Researcher: The target is the Cupin 2 conserved barrel domain protein from Methylococcaceae: MNNNCYLKYAGMFGLPLAMLTLGISTATAQTQGKFDRKLLLEQQIELPSNSVHAKTIKVTIPAGFKTPDHTHDGPGPRYVVKGKLKVIEGDKTGVYSAGDVFWESGDVMSVENVGKGTAELIIFELAQPKQPEKK

The starting nanobody, numbered sequentially, is: DVQLVESGGGLVQAGGSLGLSCAASGTISKFNTMGWYRQAPGKQREMVATSYHEGETTYADSAKGRFTISRDNAKNTVYLQMNSLKPEDTAVYYCNYFYMKRADDIYDYWGQGTQVTVSS

Structure prediction before any mutation:
């Protein structure tokens, strides 16, 4: 390896096979075909009613776009599919990237795409069912 | 309904300046967001600058320091002043009116677009 030569390998303590100690090989084996379960969010809540109108919504957000302040009909987890999003809800602010999950309570909020490309967000919404109008 | 009338596009030399305007008419909510997007051939439409009714403004990184958005709420008109123009700014520029007080009540109107061409 280093000491010139010949026969070269004599006296070597060439660095021990750092390649044998590389976590890269172990990490690669761990990621291929291994069943894995990872908790992303856990939230105890009171539902808005005994019956909910559950919705799953895909939102596509252009780079640099920020929504106006708005509300959702109900709370739920949101999953970032790709991109990087700054989320303000009430007095809380969070920044989430692809693979992150965050909770929204239904308070006034905004979302800004602070990444370079298009962002995608999946919204799981647990809304109160609509009340019939009084006759 | 909201109608948007854009004006101010055209041909300009690199390093030059151009001002765009967009007048909104019809049923206007004061809680709207108005802004400018652009689309170059073969590319996705991208946000350039947005003006919120509260007075906040946001800019794409490519626009910061060169472009200024402003609005006249009495005229329901938004303006984009573009300075230090580059050939890469060549695109169709679209005015957008966006209103979302509740997430399932979205009002999203677009102008027909105005061509901006920056020659080298």
């Amino acid at each position: 390896m280093n000491n010139n030569c010949y026969l070269k390998y004599a006296g070597m303590f060439g660095l021990p096979l750092a390649m044998l100690t590389l976590g890269i090989s172990t990490a690669t084996a761990q990621t291929q075909g291994k069943f894995d379960r990872k908790l992303l969010l856990e939230q105890q809540i009171e539902l808005p009613s005994n019956s909910v109108h559950a919705k799953t919504i895909k939102v596509t957000i252009p780079a640099g776009f920020k929504t106006p302040d708005h509300t959702h009909d109900g709370p739920g987890p949101r999953y970032v599919v790709k991109g990087k999003l700054k989320v303000i809800e009430g007095d809380k602010t969070g920044v989430y990237s692809a693979g992150d999950v965050f909770w929204e309570s239904g308070d006034v909020m905004s979302v800004e795409n602070v990444g370079k490309g298009t962002a995608e967000l999946i919204i799981f919404e647990l809304a109160q069912p609509k009340q019939p109008e009084k006759k | 309904d909201v109608q948007l009338v854009e004006s101010g596009g055209g041909l300009v030399q690199a390093g030059g300046s151009l001002g765009l305007s967009c007048a909104a008419s019809g049923t206007i909510s004061k809680f709207n967001t108005m802004g400018w997007y652009r689309q170059a051939p073969g590319k996705q439409r991208e946000m350039v600058a947005t003006s919120y009714h509260e007075g906040e403004t946001t800019y794409a990184d490519s626009a910061k320091g060169r472009f200024t958005i402003s609005r006249d709420n009495a005229k329901n008109t938004v303006y984009l002043q573009m300075n230090s123009l580059k050939p890469e700014d060549t695109a169709v520029y679209y005015c957008n009116y966006f209103y979302m007080k509740r997430a399932d009540d979205i009002y999203d109107y677009w102008g027909q677009g105005t061509q901006v061409t920056v020659s080298s």

Modeller: Every structure and binding effect here is predicted, not measured.

Researcher: Does the Y52K+A103G variant lose affinity? Binder Y52, in CDR2, packs against target K66 and P68 and hydrogen-bonds to K66's backbone. A103, in CDR3, touches target H72 and pairs backbones with T71.

Modeller: Yes, predicted affinity falls sharply, and no reliable pose emerges. Lysine beside target K66 may be repelled, though the substitutions can't be separated.

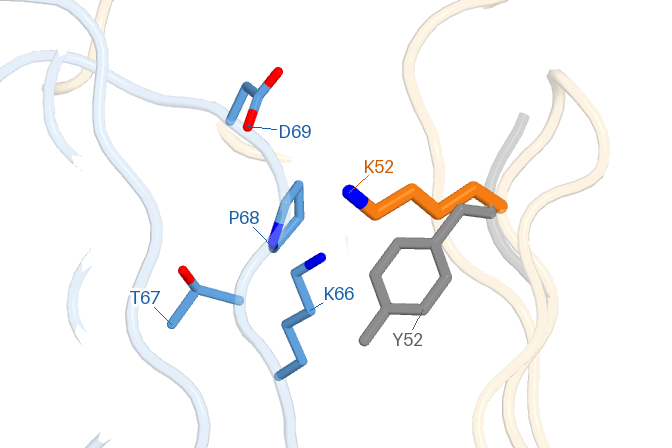
Y52K on the earlier pose near target K66 and P68, with the old side chain gray, the new orange and the target blue. Only one of the repeated predictions is pictured each time, with dashes for its possible hydrogen bonds; the text counts only contacts that most of the models share.

Researcher: How's binding affected by Y52M+D108E? D108, in CDR3, has no stable target contact.

Modeller: Hardly at all, in the prediction, so the starting design remains the running best. M52 still covers target K66 and P68, suggesting that tyrosine's hydrogen bond is dispensable. E108 makes no lasting contact either.

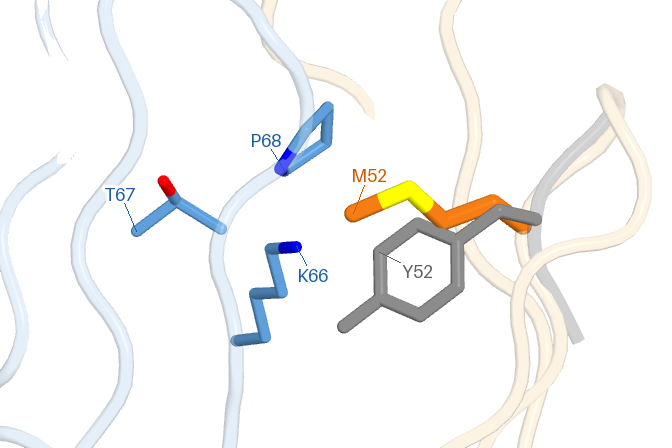
Y52M beside target K66, T67 and P68.

Researcher: Classify the effect of T33V+Y52M on binding. T33, in CDR1, only grazes target P68.

Modeller: Predicted binding is increased, making this the running best. V33 packs against target P68, and M52 against K66, T67 and P68. Since Y52M brought no gain with D108E, the likelier contributor is valine, whose methyl suits proline's nonpolar ring better than a hydroxyl.

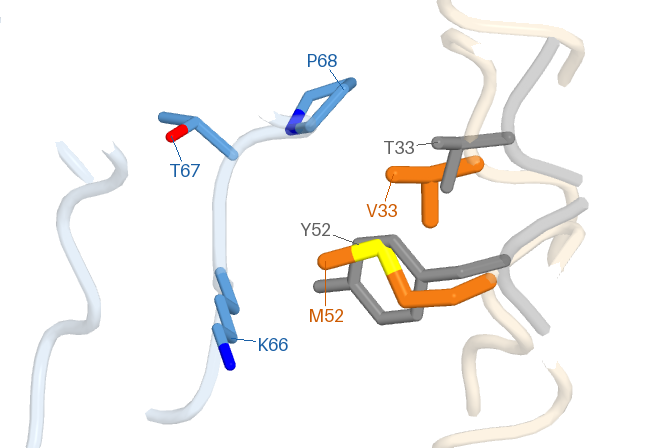
T33V+Y52M beside target K66, T67 and P68.

Researcher: Say whether V33Y+M52D+A103R hurts or helps. It replaces those two packing residues and the alanine beside target T71 and H72.

Modeller: It hurts predicted binding badly, leaving no trustworthy pose. Tyrosine may crowd target P68, and aspartate offers little nonpolar surface, but any of the three could be responsible.

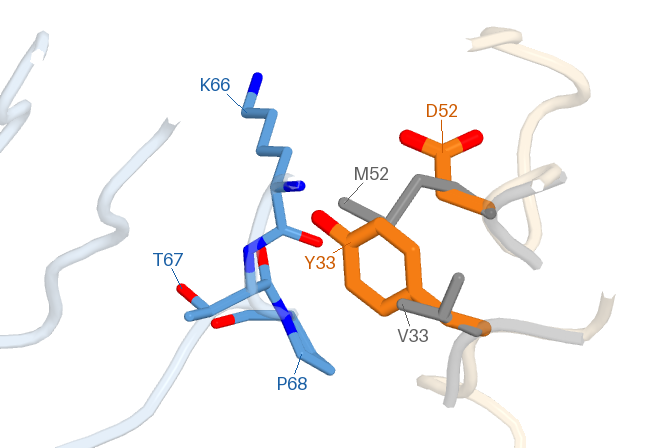
V33Y+M52D on the earlier pose near target K66 and P68.

Researcher: Does T58N+A103G+D108E lose affinity? T58, in CDR2, hydrogen-bonds to target G64's backbone; A103 pairs with T71, and D108 is uninvolved.

Modeller: No, it gains predicted affinity and becomes the running best. N58 hydrogen-bonds to target E112, G103 keeps the T71 backbone bond, and E108 stays uninvolved. Elsewhere, binder Y37 meets target P62, T50 meets F65, and D104 forms a salt bridge with K55. The binder may seat better overall, but no single substitution earns the credit.

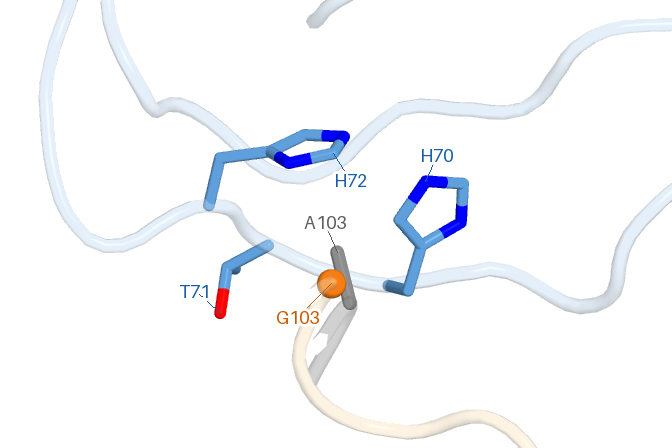
A103G beside target H70, T71 and H72.

Researcher: How's binding affected by V33A+Y99R+R102S? V33 rests on target P68. In CDR3, Y99 has no stable contact, and R102 brushes target H70, T71 and D73.

Modeller: Very negatively, the prediction says. A33 hardly reaches target P68, while R99 and S102 have much the same contacts as their predecessors. Lost packing at 33 is a plausible cause.

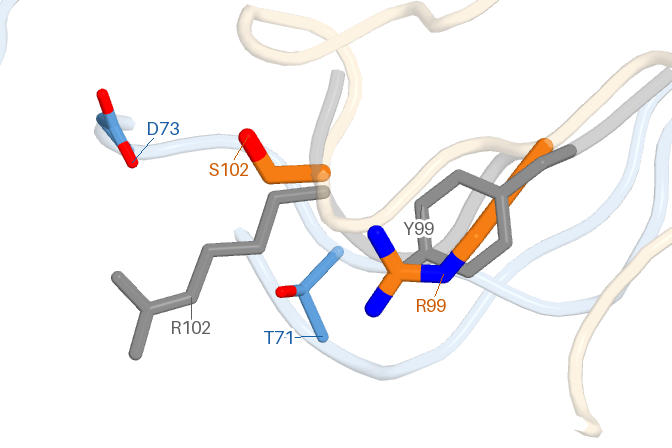
R102S and Y99R, with target T71 and D73.

Researcher: Classify T50D+F98Y. T50, in CDR2, lies against target F65, and F98, in CDR3, against F65 and P68.

Modeller: Predicted binding is greatly decreased, with no dependable pose. Both put polar groups against a nonpolar patch, where shedding water is probably costly.

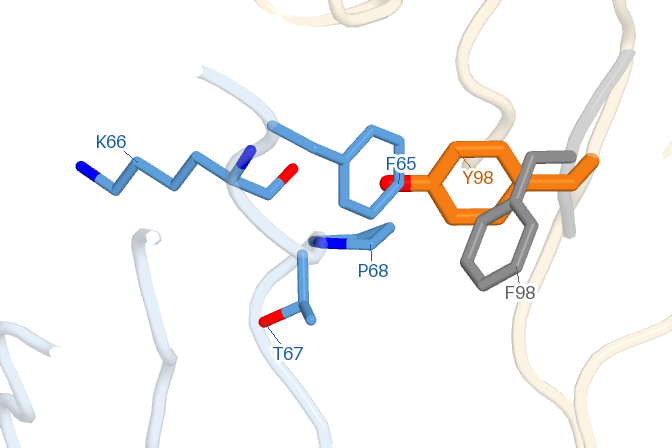
F98Y on the earlier pose near target F65 and P68.

Researcher: Does F98T+D104Y hurt or help? Besides F98, it replaces D104, which bridges to target K55 but sits near the acidic D73 and E125.

Modeller: It hurts greatly in the prediction, and no convincing pose forms. Threonine is probably too small to cover target F65 and P68, and tyrosine can't make the salt bridge; their shares are unclear.

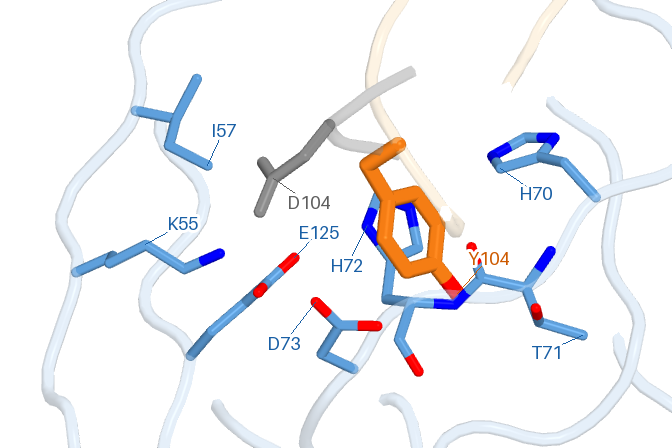
D104Y on the earlier pose near target K55, D73 and E125.

Researcher: Does F98Y+M100E+D104N lose affinity? Between F98 and D104, binder M100 packs against target T67, P68 and H70.

Modeller: Yes, the predicted loss is large, and the pose is uncertain. Glutamate would put a charge where methionine packs, though either companion could also contribute.

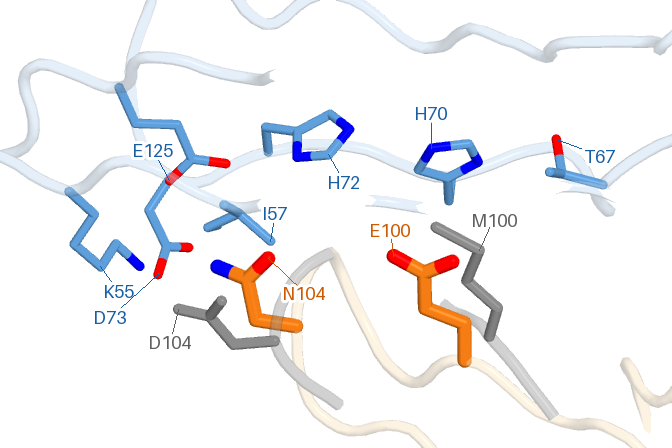
D104N and M100E on the earlier pose near target K55, T67, H70 and D73.

Researcher: How's binding affected by N58Q+K101E+D104G? N58 bonds to target E112, K101 pairs backbones with T71, and D104 bridges to K55.

Modeller: Predicted binding is much weaker, without a credible pose. Perhaps the more acidic, more flexible stretch around 101 holds target T71 poorly, but three polar contacts are at stake together.

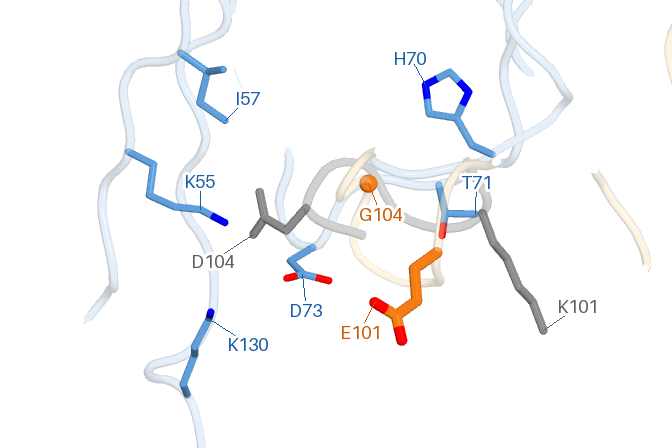
D104G and K101E on the earlier pose near target K55, T71 and D73.

Researcher: Classify F31T+M52N. F31, in CDR1, skims target P68, while M52 packs against K66 and P68.

Modeller: Predicted binding is sharply decreased. T31 still skims target P68, but N52 loses contact. Binder Y37 leaves target P62 and M47 leaves F65, although N58 gains a bond to G64's backbone. Asparagine is probably too short and polar to replace methionine.

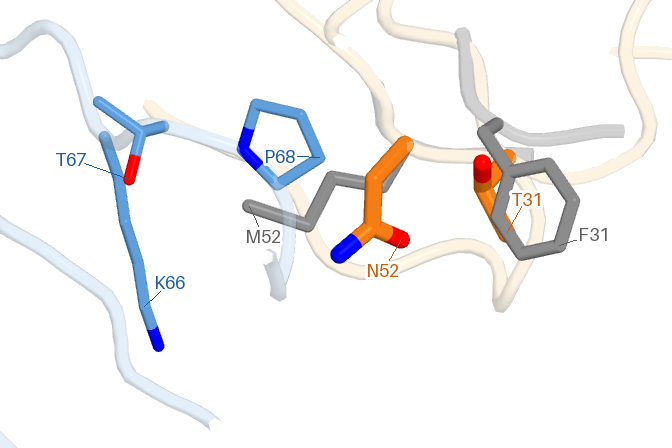
M52N and F31T, with target K66, T67 and P68.

Researcher: Does G103F+D104I hurt or help? G103 holds target T71 through its backbone, and D104 has the K55 bridge.

Modeller: Neither, by prediction, so the running best stands. F103 keeps the backbone bond and packs against target I57, V59, H70, H72 and I123, while I104 only brushes K55 and D73. The new packing may offset the lost bridge.

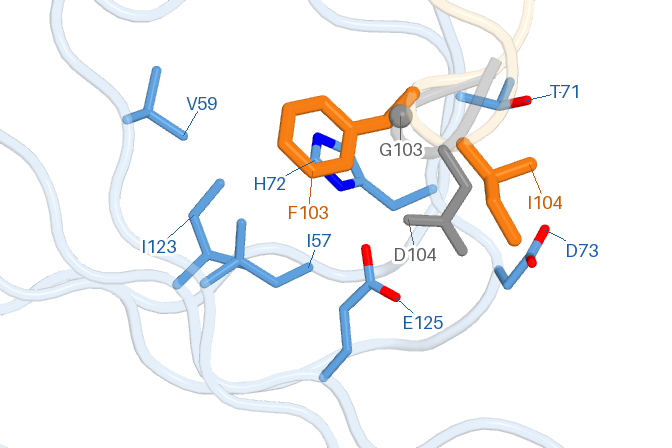
G103F+D104I beside target I57, V59, H72, D73 and I123.

Researcher: Does F98Y+G103N+D104N lose affinity? These positions contact target F65 and P68, T71, and K55, respectively.

Modeller: Yes, predicted affinity drops steeply, with no reliable pose. Every F98Y variant so far fares this way, suggesting a poorly tolerated hydroxyl, though it never appears alone.

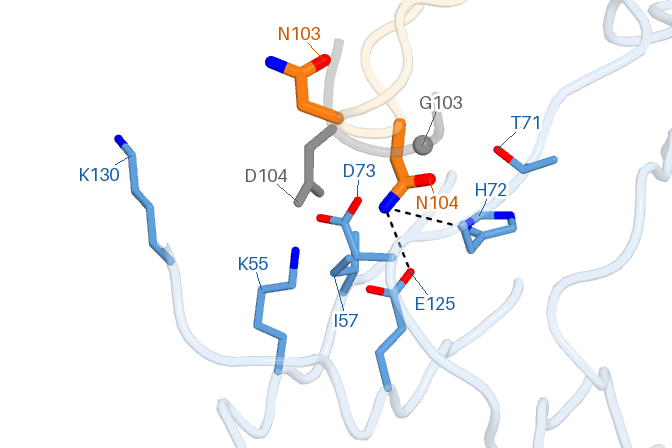
D104N and G103N on the earlier pose near target K55, T71 and D73.

Researcher: How's binding affected by F31I+K101N? F31 grazes target P68, and K101 pairs backbones with T71.

Modeller: Negatively, in the prediction. I31 still grazes target P68, but N101 loses the T71 bond, while D104 gains a hydrogen bond to H72. Asparagine may shift the loop's backbone.

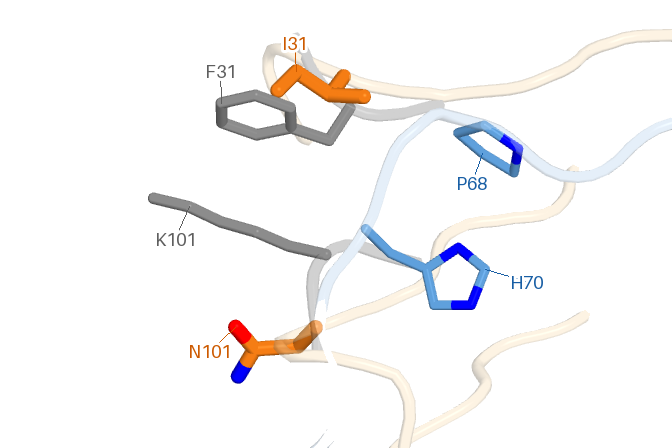
K101N and F31I, with target P68 and H70.

Researcher: Classify F31T+R102S. F31 lightly touches target P68, and R102 brushes H70, T71 and D73.

Modeller: Predicted binding is increased, giving a new running best. T31 has no stable contact, and S102 only brushes target H70 and T71. Binder D104 now packs against target D73 and hydrogen-bonds to its backbone. Trimming two bulky side chains may let the loops settle, though their own contacts don't explain the gain. Both appeared in losing variants, which shifts suspicion there onto M52N and V33A or Y99R.

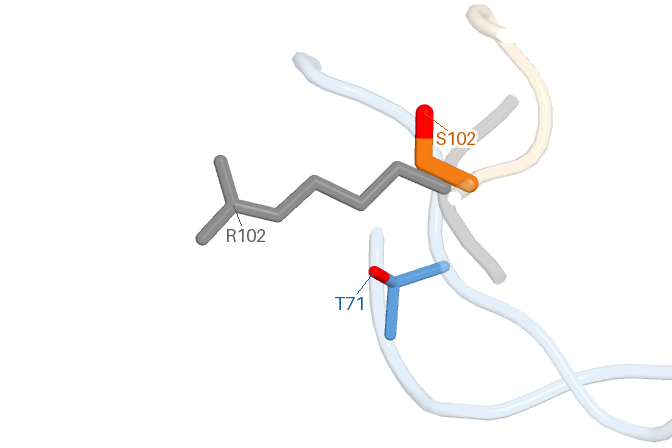
R102S beside target T71, with the old binder laid onto the new pose.

Researcher: Which design is best overall?

Modeller: That one, predicted to bind far better than the start. It carries F31T+T33V+Y52M+T58N+R102S+A103G+D108E: DVQLVESGGGLVQAGGSLGLSCAASGTISKTNVMGWYRQAPGKQREMVATSMHEGETNYADSAKGRFTISRDNAKNTVYLQMNSLKPEDTAVYYCNYFYMKSGDDIYEYWGQGTQVTVSS

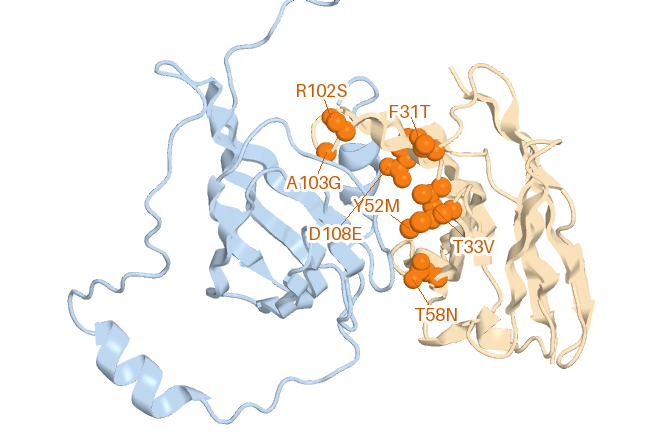
The final complex, with the target pale blue, the binder pale orange and the changed side chains as orange spheres.

Researcher: What does this target want from a binder?

Modeller: The predictions favor nonpolar cover over the target's F65-to-H70 loop, from binder V33, M52, F98 and M100, supported by T50. Framework Y37 and M47 add packing at target P62, G64 and F65.

Around that patch, they favor acidic side chains facing lysines: binder E56 with target K66, D61 with K116, and D104 with K55, although the last can be traded away alongside added packing at 103. Position 103 pairs backbones with target T71, whether as alanine, glycine or phenylalanine. Small polar residues suffice at binder 31 and 102.

Since the substitutions come in groups, the cautions are inferences: avoid charged or short polar residues at 52, much smaller or larger ones at 33, replacing F98, acids at 50 and 100, and substitutions at 101 that may disturb the backbone pairing with target T71.